Substitutions in a minibinder against beta-1,4-mannooligosaccharide phosphorylase

The target was a bacterial beta-1,4-mannooligosaccharide phosphorylase, with this sequence: MPNSTPTDESPNGASFITPSGDLKTKSSAPGQVSGVQIPWQQRPAGSSDIVWRHTTNPVIGRQPIPNVLGIYNSAVVPYGDGFAGVFRLEDRTRFPRLHTGWSENGVDWHIEPKPVVFETNADETLDSKPAAVADYAYDPRVCWIDDRYYVTWCGGHNGPTISIATTTDFETFTRLENAFLPFNRNGVLFPRKIDGKYMMLSRPSDDGHTPFGDIFLSQSPDMCHWGKHREVMRRGGDEQGIWWQRTKIGAGPIPIETDEGWLMIFHGVMDTCNGFVYHMGSALLDLEQPWKVIARCSQILLAPEADYEVYGHVPNVVFPVAALCDQEKDQLAVYYGAADTSTCLAYAHLSELVNYTKENSVVF

The starting binder was a helical protein of 83 residues: SSSSSLSEEEAALLEELIEEAGILLWRLFKRIEMDDFSSSSSSFGGFSLGDLVDVYNEARRAALEAETPEEFRRLIRVLRRYF

In silico complex, binder last:
């Protein structure tokens, strides 16, 4: 259900007005809020899996509204007493646009039938020359920082790059300048400033002639000027035992701050004669210098195995994009796109995943 | 409104054609996306980037409006000329 006045929605104190009239929220930053009940299911009896699937996946099937052929690789955050999201939908022409949605429990979703319209800031206009194919937008992430949500996605501006908008209510979105030149994908903000700067993970690429797919980090004082680019993690290889990451890698959810580092859940891709296979992986990054990898798990956390991951528009895809974390309950819920078709959930205990990442690390 | 009495066989055929047209449109979109940055790159199959964009935009509009198998067959034939 869309909110009419998002700044005063909580009846139980999740948002409140101080005596001076300033709006405050009770909750922590989205994605790491304690006290909000995130979606959760216990590990199946007899299983030793570190990550396990929601029992009735997909949580959002391919056609949540008429004339859509897929909804996947989409972002979810806590919002008010429930959850909001920004979803990649593809119509019957496979043209991707972003739609908002909301849920009381993070499992049952209402998806708005009209795409998001991004309002342009008068001082931050796009290039006067139109892109060849305007208005496409895919693979969003959403991050609450300080006093607003930031939405990053892959959009066109003389080729695919990282676009940014802000919102406070998921009804009005204000466009900022694109972060980088093309080609770039998988822009993922950190949920707080580090050393006074905004930080973003991204995955530079090329137009396919000399393929590469390594994760970089950039920083900005103001969300508009990005620099100090650093390599974070290169795709892997057989000699390191991480063959399933050899084609490209990309960050997924907003990184989760833990005492032992930033937990980065990411996708690792290998090529086969029948196409690419996308897997879920994990790494830990240094808290103060997040371009430094402390641990990089050699083991696949989730591989395409369920029918809804193996069969679809692009077969054999597990693509993590959002995570909800309750650190007090040691619970992690990861939203992932499946087979470029649907939206799924998987779960982990946060402490187990962090320990597993360290114990199986190829970085020492 | 169109008839709601399509046979199971006709409905299945329409769904297959919608999916096929969607795959071709997606491939054309990905080609345009890749070539948008390097507007001086050689054209695909003798077509300029501008030609591909025009075809794509027209074909997408047609696909969103189409309701019959024949409409989708015609669209698929047009799209296949670019691959």
């Amino acid at each position: 259900m869309p909110n009419s006045t998002p700044t005063d929605e909580s009846p139980n104190g999740a948002s409140f007005i101080t005596p001076s009239g300033d709006l405050k929220t009770k909750s922590s930053a989205p994605g790491q809020v304690s006290g909000v009940q995130i979606p959760w299911q216990q590990r199946p009896a007899g299983s030793s899996d570190i990550v396990w699937r929601h029992t009735t996946n997909p949580v959002i099937g391919r056609q949540p509204i008429p004339n859509v052929l897929g909804i996947y690789n989409s972002a979810v955050v806590p919002y008010g007493d429930g959850f909001a999201g920004v979803f990649r939908l593809e119509d019957r022409t496979r043209f991707p646009r972003l739609h908002t949605g909301w849920s009381e429990n993070g499992v049952d979703w209402h998806i708005e039938p009209k795409p998001v319209v991004f309002e342009t800031n008068a001082d931050e206009t796009l290039d006067s020359k139109p892109a060849a194919v305007a208005d496409y937008a895919y693979d969003p992430r959403v991050c609450w920082i300080d006093d607003r949500y930031y939405v990053t996605w892959c959009g066109g501006h003389n080729g695919p790059t990282i676009s940014i908008a802000t919102t406070t209510d998921f009804e009005t979105f204000t466009r900022l300048e694109n972060a980088f030149l093309p080609f770039n994908r998988n822009g993922v903000l950190f949920p707080r400033k580090i050393d006074g700067k905004y930080m973003m993970l991204s995955r530079p690429s090329d137009d396919g002639h000399t393929p590469f797919g390594d994760i970089f980090l950039s920083q900005s004082p103001d969300m508009c000027h990005w620099g100090k680019h650093r390599e974070v993690m290169r795709r892997g290889g057989d000699e390191q035992g991480i063959w399933w990451q050899r084609t490209k890698i990309g960050a997924g959810p907003i990184p989760i701050e833990t005492d032992e580092g930033w937990l980065m859940i990411f996708h690792g891709v290998m090529d086969t004669c029948n196409g690419f296979v996308y897997h879920m992986g994990s790494a830990l990054l240094d808290l103060e210098q997040p371009w430094k990898v402390i641990a990089r798990c050699s083991q696949i956390l989730l591989a395409p195995e369920a029918d809804y991951e193996v069969y679809g528009h692009v077969p054999n895809v597990v693509f993590p994009v959002a995570a909800l974390c309750d650190q007090e309950k040691d619970q992690l819920a990861v939203y992932y796109g499946a087979a470029d078709t649907s939206t799924c959930l998987a779960y982990a205990h946060l402490s187990e995943l962090v320990n597993y990442t360290k114990e199986n690390s190829v970085v020492f | 409104s169109s008839s709601s009495s399509l046979s199971e066989e006709e409905a299945a055929l329409l769904e297959e054609l919608i999916e096929e047209a969607g795959i071709l449109l997606w491939r054309l979109f990905k080609r345009i996306e890749m070539d948008d940055f390097s507007s001086s790159s050689s054209s695909f199959g003798g077509f300029s980037l501008g030609d591909l964009v025009d075809v794509y935009n027209e074909a997408r509009r047609a696909a969103l409006e189409a309701e019959t198998p024949e409409e989708f067959r015609r669209l698929i034939r047009v799209l296949r000329r670019y691959f």

The site was made of strands and loops. The binder's first helix ran from the target's Arg62 and Arg92, across Phe95, Pro96 and Val133, to Pro182, Phe183 and Arg185, while its second helix lay against Asp91, Thr93 and Phe95. Each design was compared with the best so far, the incumbent. All structures and binding effects here were inferred by computation, and none was observed in an experiment.

The thing to know about the first substitution, methionine 34 to serine, is that it left the predicted interaction with the target about the same. The binder's Met34 had rested against the target's Asp207, whereas serine only grazed Phe183. The binder's Phe37 also lost contact with the target's Asn158. Neither contact seemed essential, and the starting design remained the incumbent.

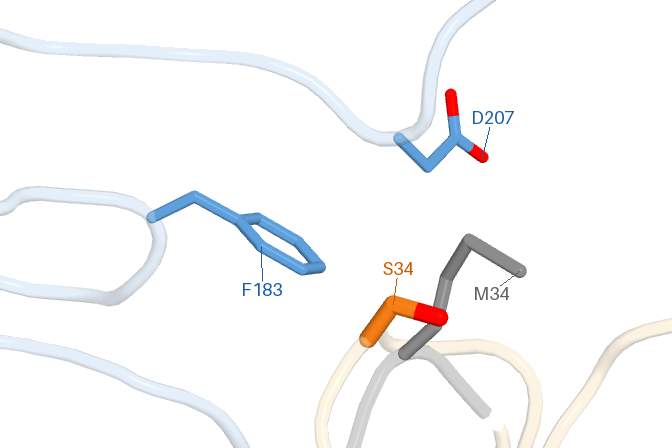
Methionine 34 to serine near the target's Phe183 and Asp207, with the old side chain gray, the new one orange and target residues blue. Each close-up shows one of several predicted models, with close polar atoms joined by dashes; the text counts only contacts that most of the models share.

Phenylalanine 37 to tryptophan went up against the incumbent next, and in predicted binding the advantage lay with the incumbent. Phenylalanine had fitted against the target's Asn158, Pro182 and Phe183, and tryptophan kept only the last two. The previous design had lost Asn158 without harm, so an awkward fit of the larger ring may have mattered more.

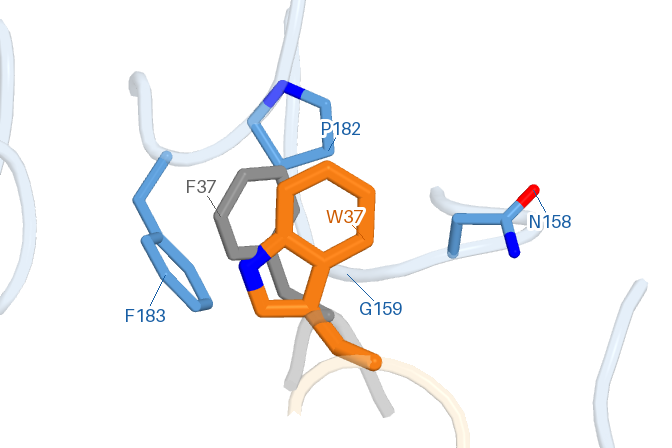
Phenylalanine 37 to tryptophan, with the target's Asn158, Gly159, Pro182 and Phe183.

It was isoleucine 23 to valine that came next, and the result was predicted to bind about as tightly as the incumbent. Both side chains merely brushed the target's His313, so one carbon fewer probably made little difference. A new hydrogen bond from the backbone of the binder's Ala66 to the target's Arg92 brought no evident gain, and the incumbent stayed.

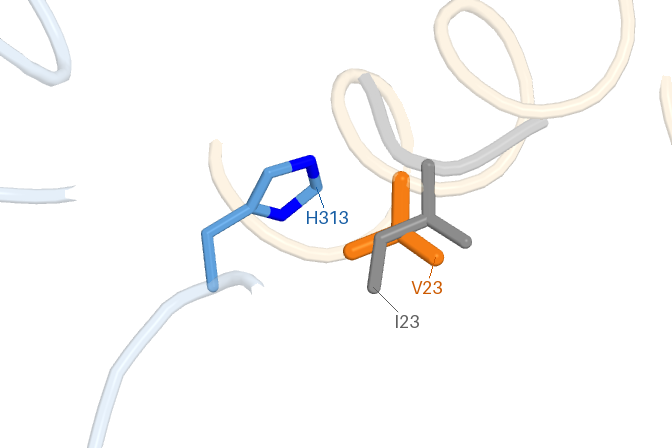
Isoleucine 23 to valine beside the target's His313.

In silico, glutamate 33 to methionine lowered affinity for the target. The binder's Glu33 had formed a salt bridge with the target's Arg185, hydrogen-bonded to Tyr138 and leaned on Pro160. Methionine, which has no charge, lay instead against Lys129, Val133, Ala134, Tyr136 and His157. The binder shifted, and its Glu19 lost a salt bridge to the target's Arg62. The new packing apparently could not replace a polar anchor.

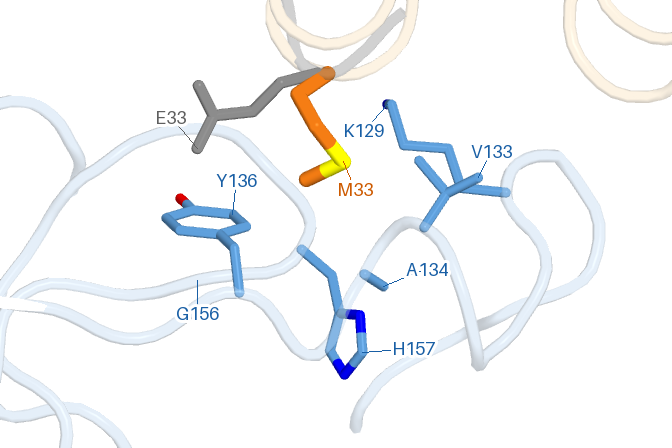
Glutamate 33 to methionine, with the old binder laid onto the new pose, near the target's Lys129, Val133, Ala134, Tyr136, Gly156 and His157.

Consider tyrosine 56 to proline, which made predicted binding far worse. From the binder's second helix, Tyr56 had covered the target's Phe95 and Val133. The variant could not be placed on the target with any confidence. Proline removes the aromatic ring and also lacks the backbone hydrogen that a helix needs, so either lost packing or a distorted helix could have been responsible.

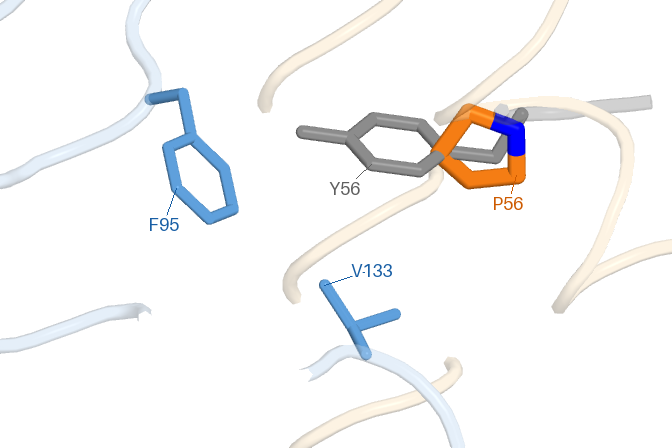
Tyrosine 56 to proline, with the variant laid onto the earlier design's pose, beside the target's Phe95 and Val133.

As a result of glutamate 33 to alanine, computed affinity decreased. Alanine touched only the target's Val133, giving up Tyr138, Pro160 and Arg185. Again the binder shifted and lost its salt bridge to the target's Arg62, despite picking up other contacts with His313 and Phe95. A long and a short nonpolar side chain had both fallen short here, which suggested that the carboxylate itself mattered.

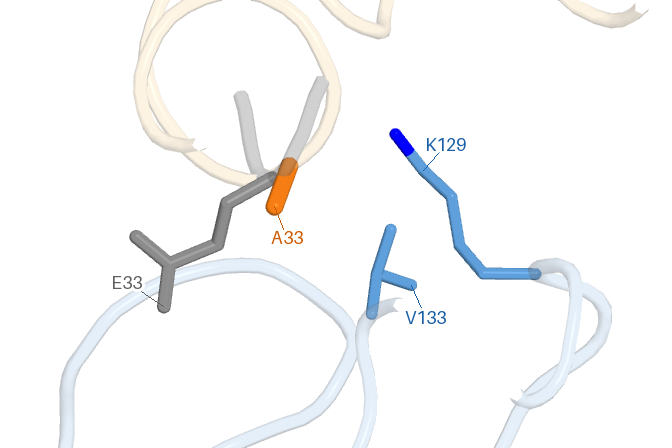
Glutamate 33 to alanine, with the old binder laid onto the new pose, near the target's Lys129 and Val133.

The thing to know about isoleucine 18 to alanine, paired with isoleucine 32 to threonine, is that together they greatly weakened the predicted interaction. The binder's Ile18 had lain against the target's Arg92, and its Ile32 against the target's Val133. No reliable binding pose emerged for the variant. Both substitutions took nonpolar bulk from the first helix, a plausible cause, but their separate effects were unknown.

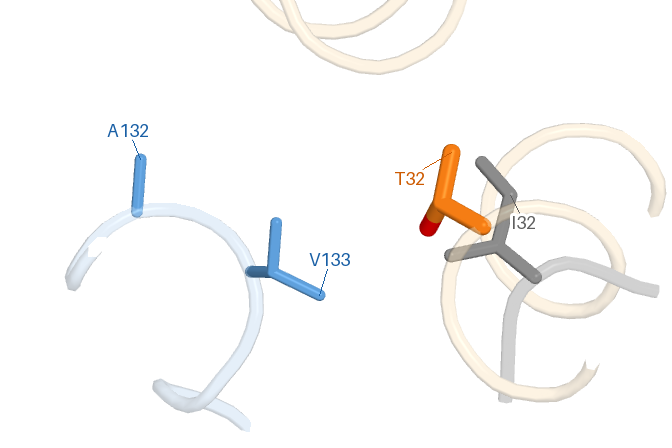
Isoleucine 32 to threonine beside the target's Ala132 and Val133.

When phenylalanine 72 to tyrosine was set against the incumbent, the predicted advantage went to the variant. Phe72, in the binder's third helix, had scarcely reached the target's Arg92, but tyrosine formed a hydrogen bond with it. The backbones of the binder's Ala63, Leu64 and Ala66 also gained hydrogen bonds to that arginine, although Leu64 no longer packed against it. The added hydroxyl may have helped organize a polar network around Arg92. This design became the incumbent.

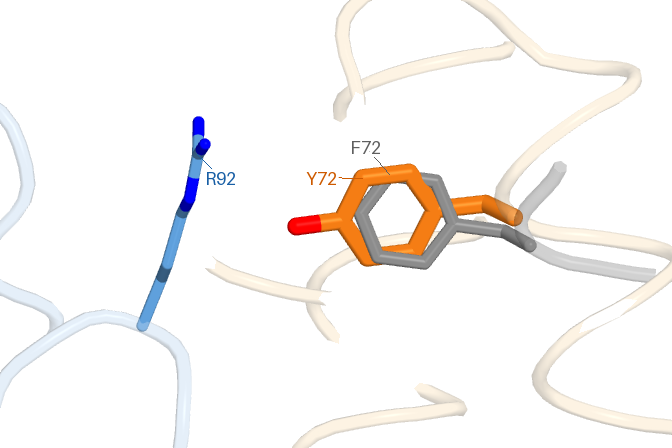
Phenylalanine 72 to tyrosine beside the target's Arg92.

It was tryptophan 26 to serine with leucine 49 to tyrosine that was evaluated next, and the result was a tighter predicted binder than the incumbent. The binder's Trp26 had pressed against the target's Arg94 and His313, while serine packed only against Arg94. Position 49, in the binder's second helix, had no lasting contact with the target before or after. These contacts did not explain the gain, and neither substitution could be credited alone. Both were carried forward.

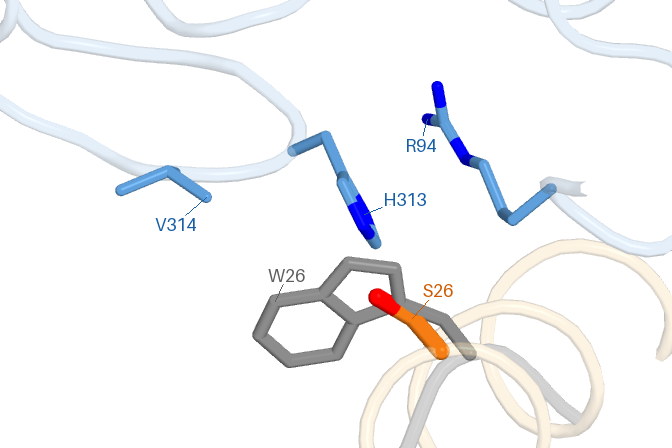
Tryptophan 26 to serine, with the target's Arg94, His313 and Val314.

In silico, phenylalanine 44 to arginine did not appreciably alter affinity. This position sat in a binder loop, and neither side chain engaged the target consistently, which probably explained why so different a residue was tolerated. The incumbent was retained.

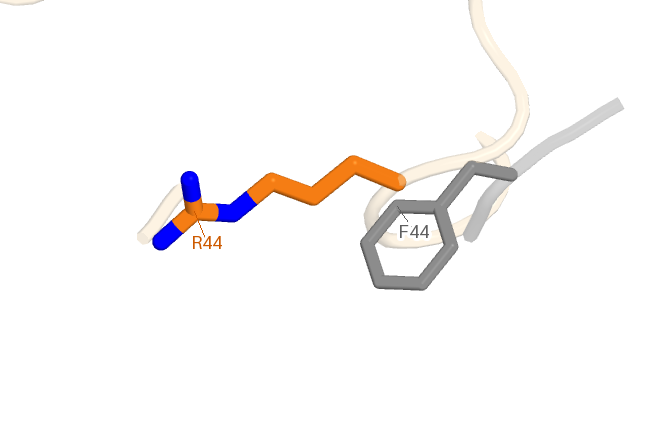
Phenylalanine 44 to arginine, with the old binder laid onto the new pose and no target residue close enough to draw.

Now consider leucine 25 to phenylalanine, which improved predicted binding. Both side chains sat against the target's Thr93, but in the variant the binder's Phe29, one helical turn along, also reached the target's Tyr138. The broader ring may have filled the space better and adjusted the neighboring packing. This design took over as the incumbent.

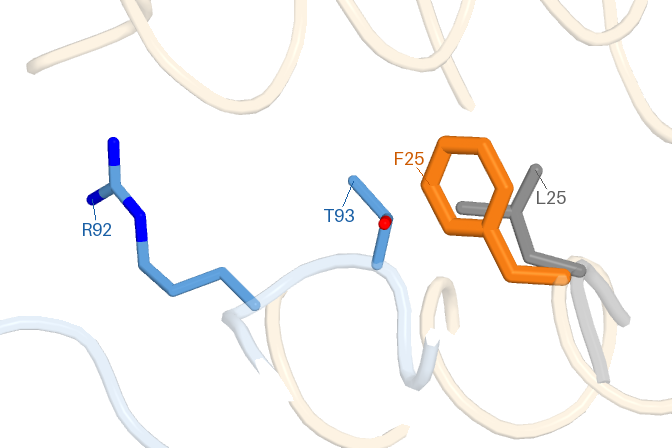
Leucine 25 to phenylalanine beside the target's Arg92 and Thr93.

After leucine 13 to glutamate, computed affinity held. Neither residue, early in the binder's first helix, kept up any contact with the target, so the new charge presumably had little to act on. The substitution was not kept.

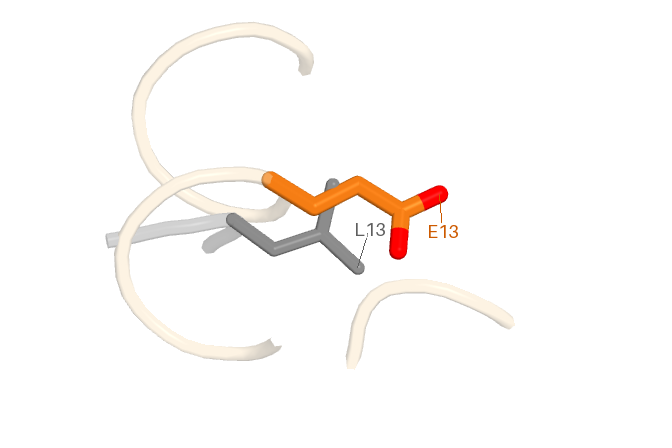
Leucine 13 to glutamate, with no target residue close enough to draw.

The thing to know about methionine 34 to serine, this time with valine 53 to alanine, is that the pair left the predicted interaction essentially alone. In this incumbent, the binder's Met34 lay against the target's Pro160, Phe183 and Asp207, and serine only skimmed the last two. The binder's Val53 had lightly touched the target's Ala132 and Val133, and alanine kept a faint contact with Val133. The binder's Asp36 also left the target's Asn158, and its Arg60 lost a salt bridge to the target's Asp91. These losses had no clear net cost, but the incumbent stood.

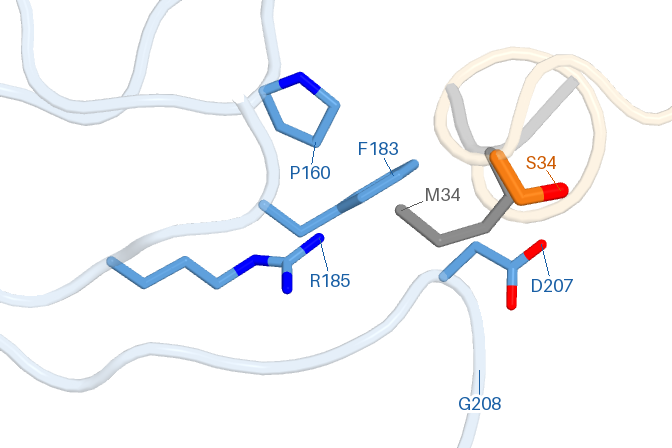
Methionine 34 to serine, with the target's Pro160, Phe183, Arg185, Asp207 and Gly208.

Leucine 14 to phenylalanine against the incumbent was a tie in predicted binding. Leucine had made no regular contact with the target, and the ring only just reached its Arg92, probably too lightly to help. The binder's Ile32 meanwhile lost its packing against the target's Val133. The incumbent was unchanged.

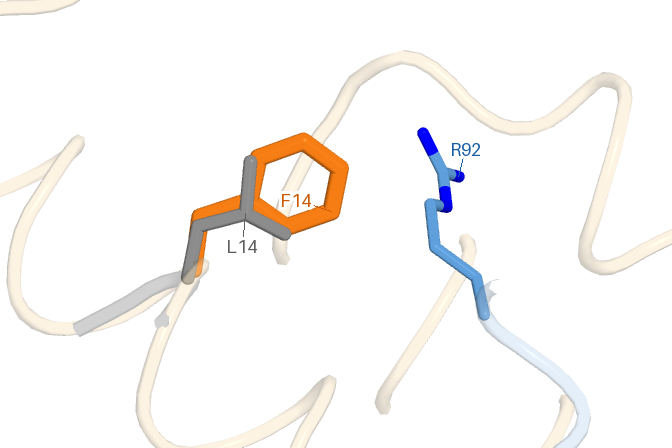
Leucine 14 to phenylalanine near the target's Arg92.

It was isoleucine 23 to glycine with methionine 34 to serine that followed, giving a far looser predicted binder than the incumbent. Position 23 still only grazed the target's His313, and Ser34 traded methionine's packing for glancing contacts with the target's Phe183, Arg185 and Asp207. The binder shifted, pulling its Ile32 and Asp36 off the target's Val133 and Asn158, respectively. Serine had been tolerated twice, and glycine tends to destabilize helices, so a loosened first helix was a reasonable guess. Glycine was never tried alone, however.

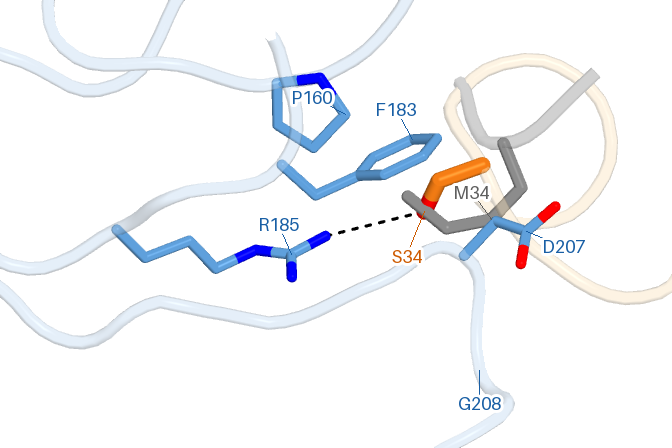
Methionine 34 to serine amid the target's Pro160, Phe183, Arg185, Asp207 and Gly208.

The best design overall therefore carried leucine 25 to phenylalanine, tryptophan 26 to serine, leucine 49 to tyrosine and phenylalanine 72 to tyrosine. It was predicted to bind far better than the start, with a confidently modelled interface. Its sequence was: SSSSSLSEEEAALLEELIEEAGILFSRLFKRIEMDDFSSSSSSFGGFSYGDLVDVYNEARRAALEAETPEEYRRLIRVLRRYF

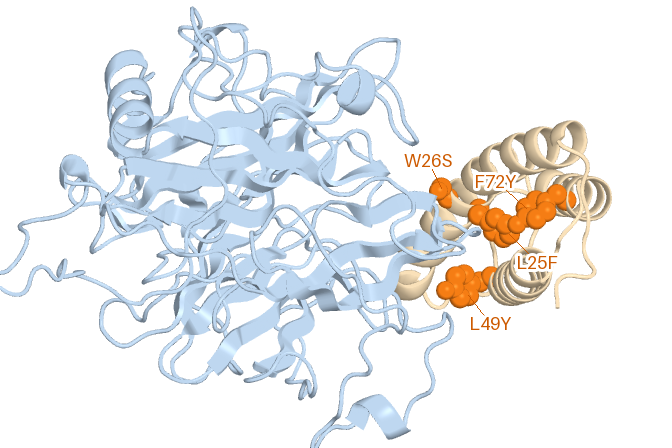
The whole final complex, with the target pale blue, the binder pale orange and the side chains that differ from the start as orange spheres.

So what did this target want? The predictions favored glutamate at binder position 33, facing the target's Arg185 and Tyr138, along with aromatic packing: the binder's Phe25 on the target's Thr93, Phe29 and Tyr56 on its Phe95, and Phe37 by its Pro182 and Phe183. They also favored hydrogen-bond partners around the target's Arg92. Tyrosine at binder position 72 brought these in, although only the backbone bonds from positions 63, 64 and 66 were evident in the final model. That model also had the binder's Ser26 hydrogen-bonded to the target's His313, but serine was favored only in company with Tyr49.

Binder positions 13, 14, 34, 44 and 53 tolerated the substitutions tried, as did 23 when given valine. The predictions argued against a nonpolar residue at 33, tryptophan at 37, proline at 56, trimming both isoleucines at 18 and 32, and combining glycine at 23 with serine at 34.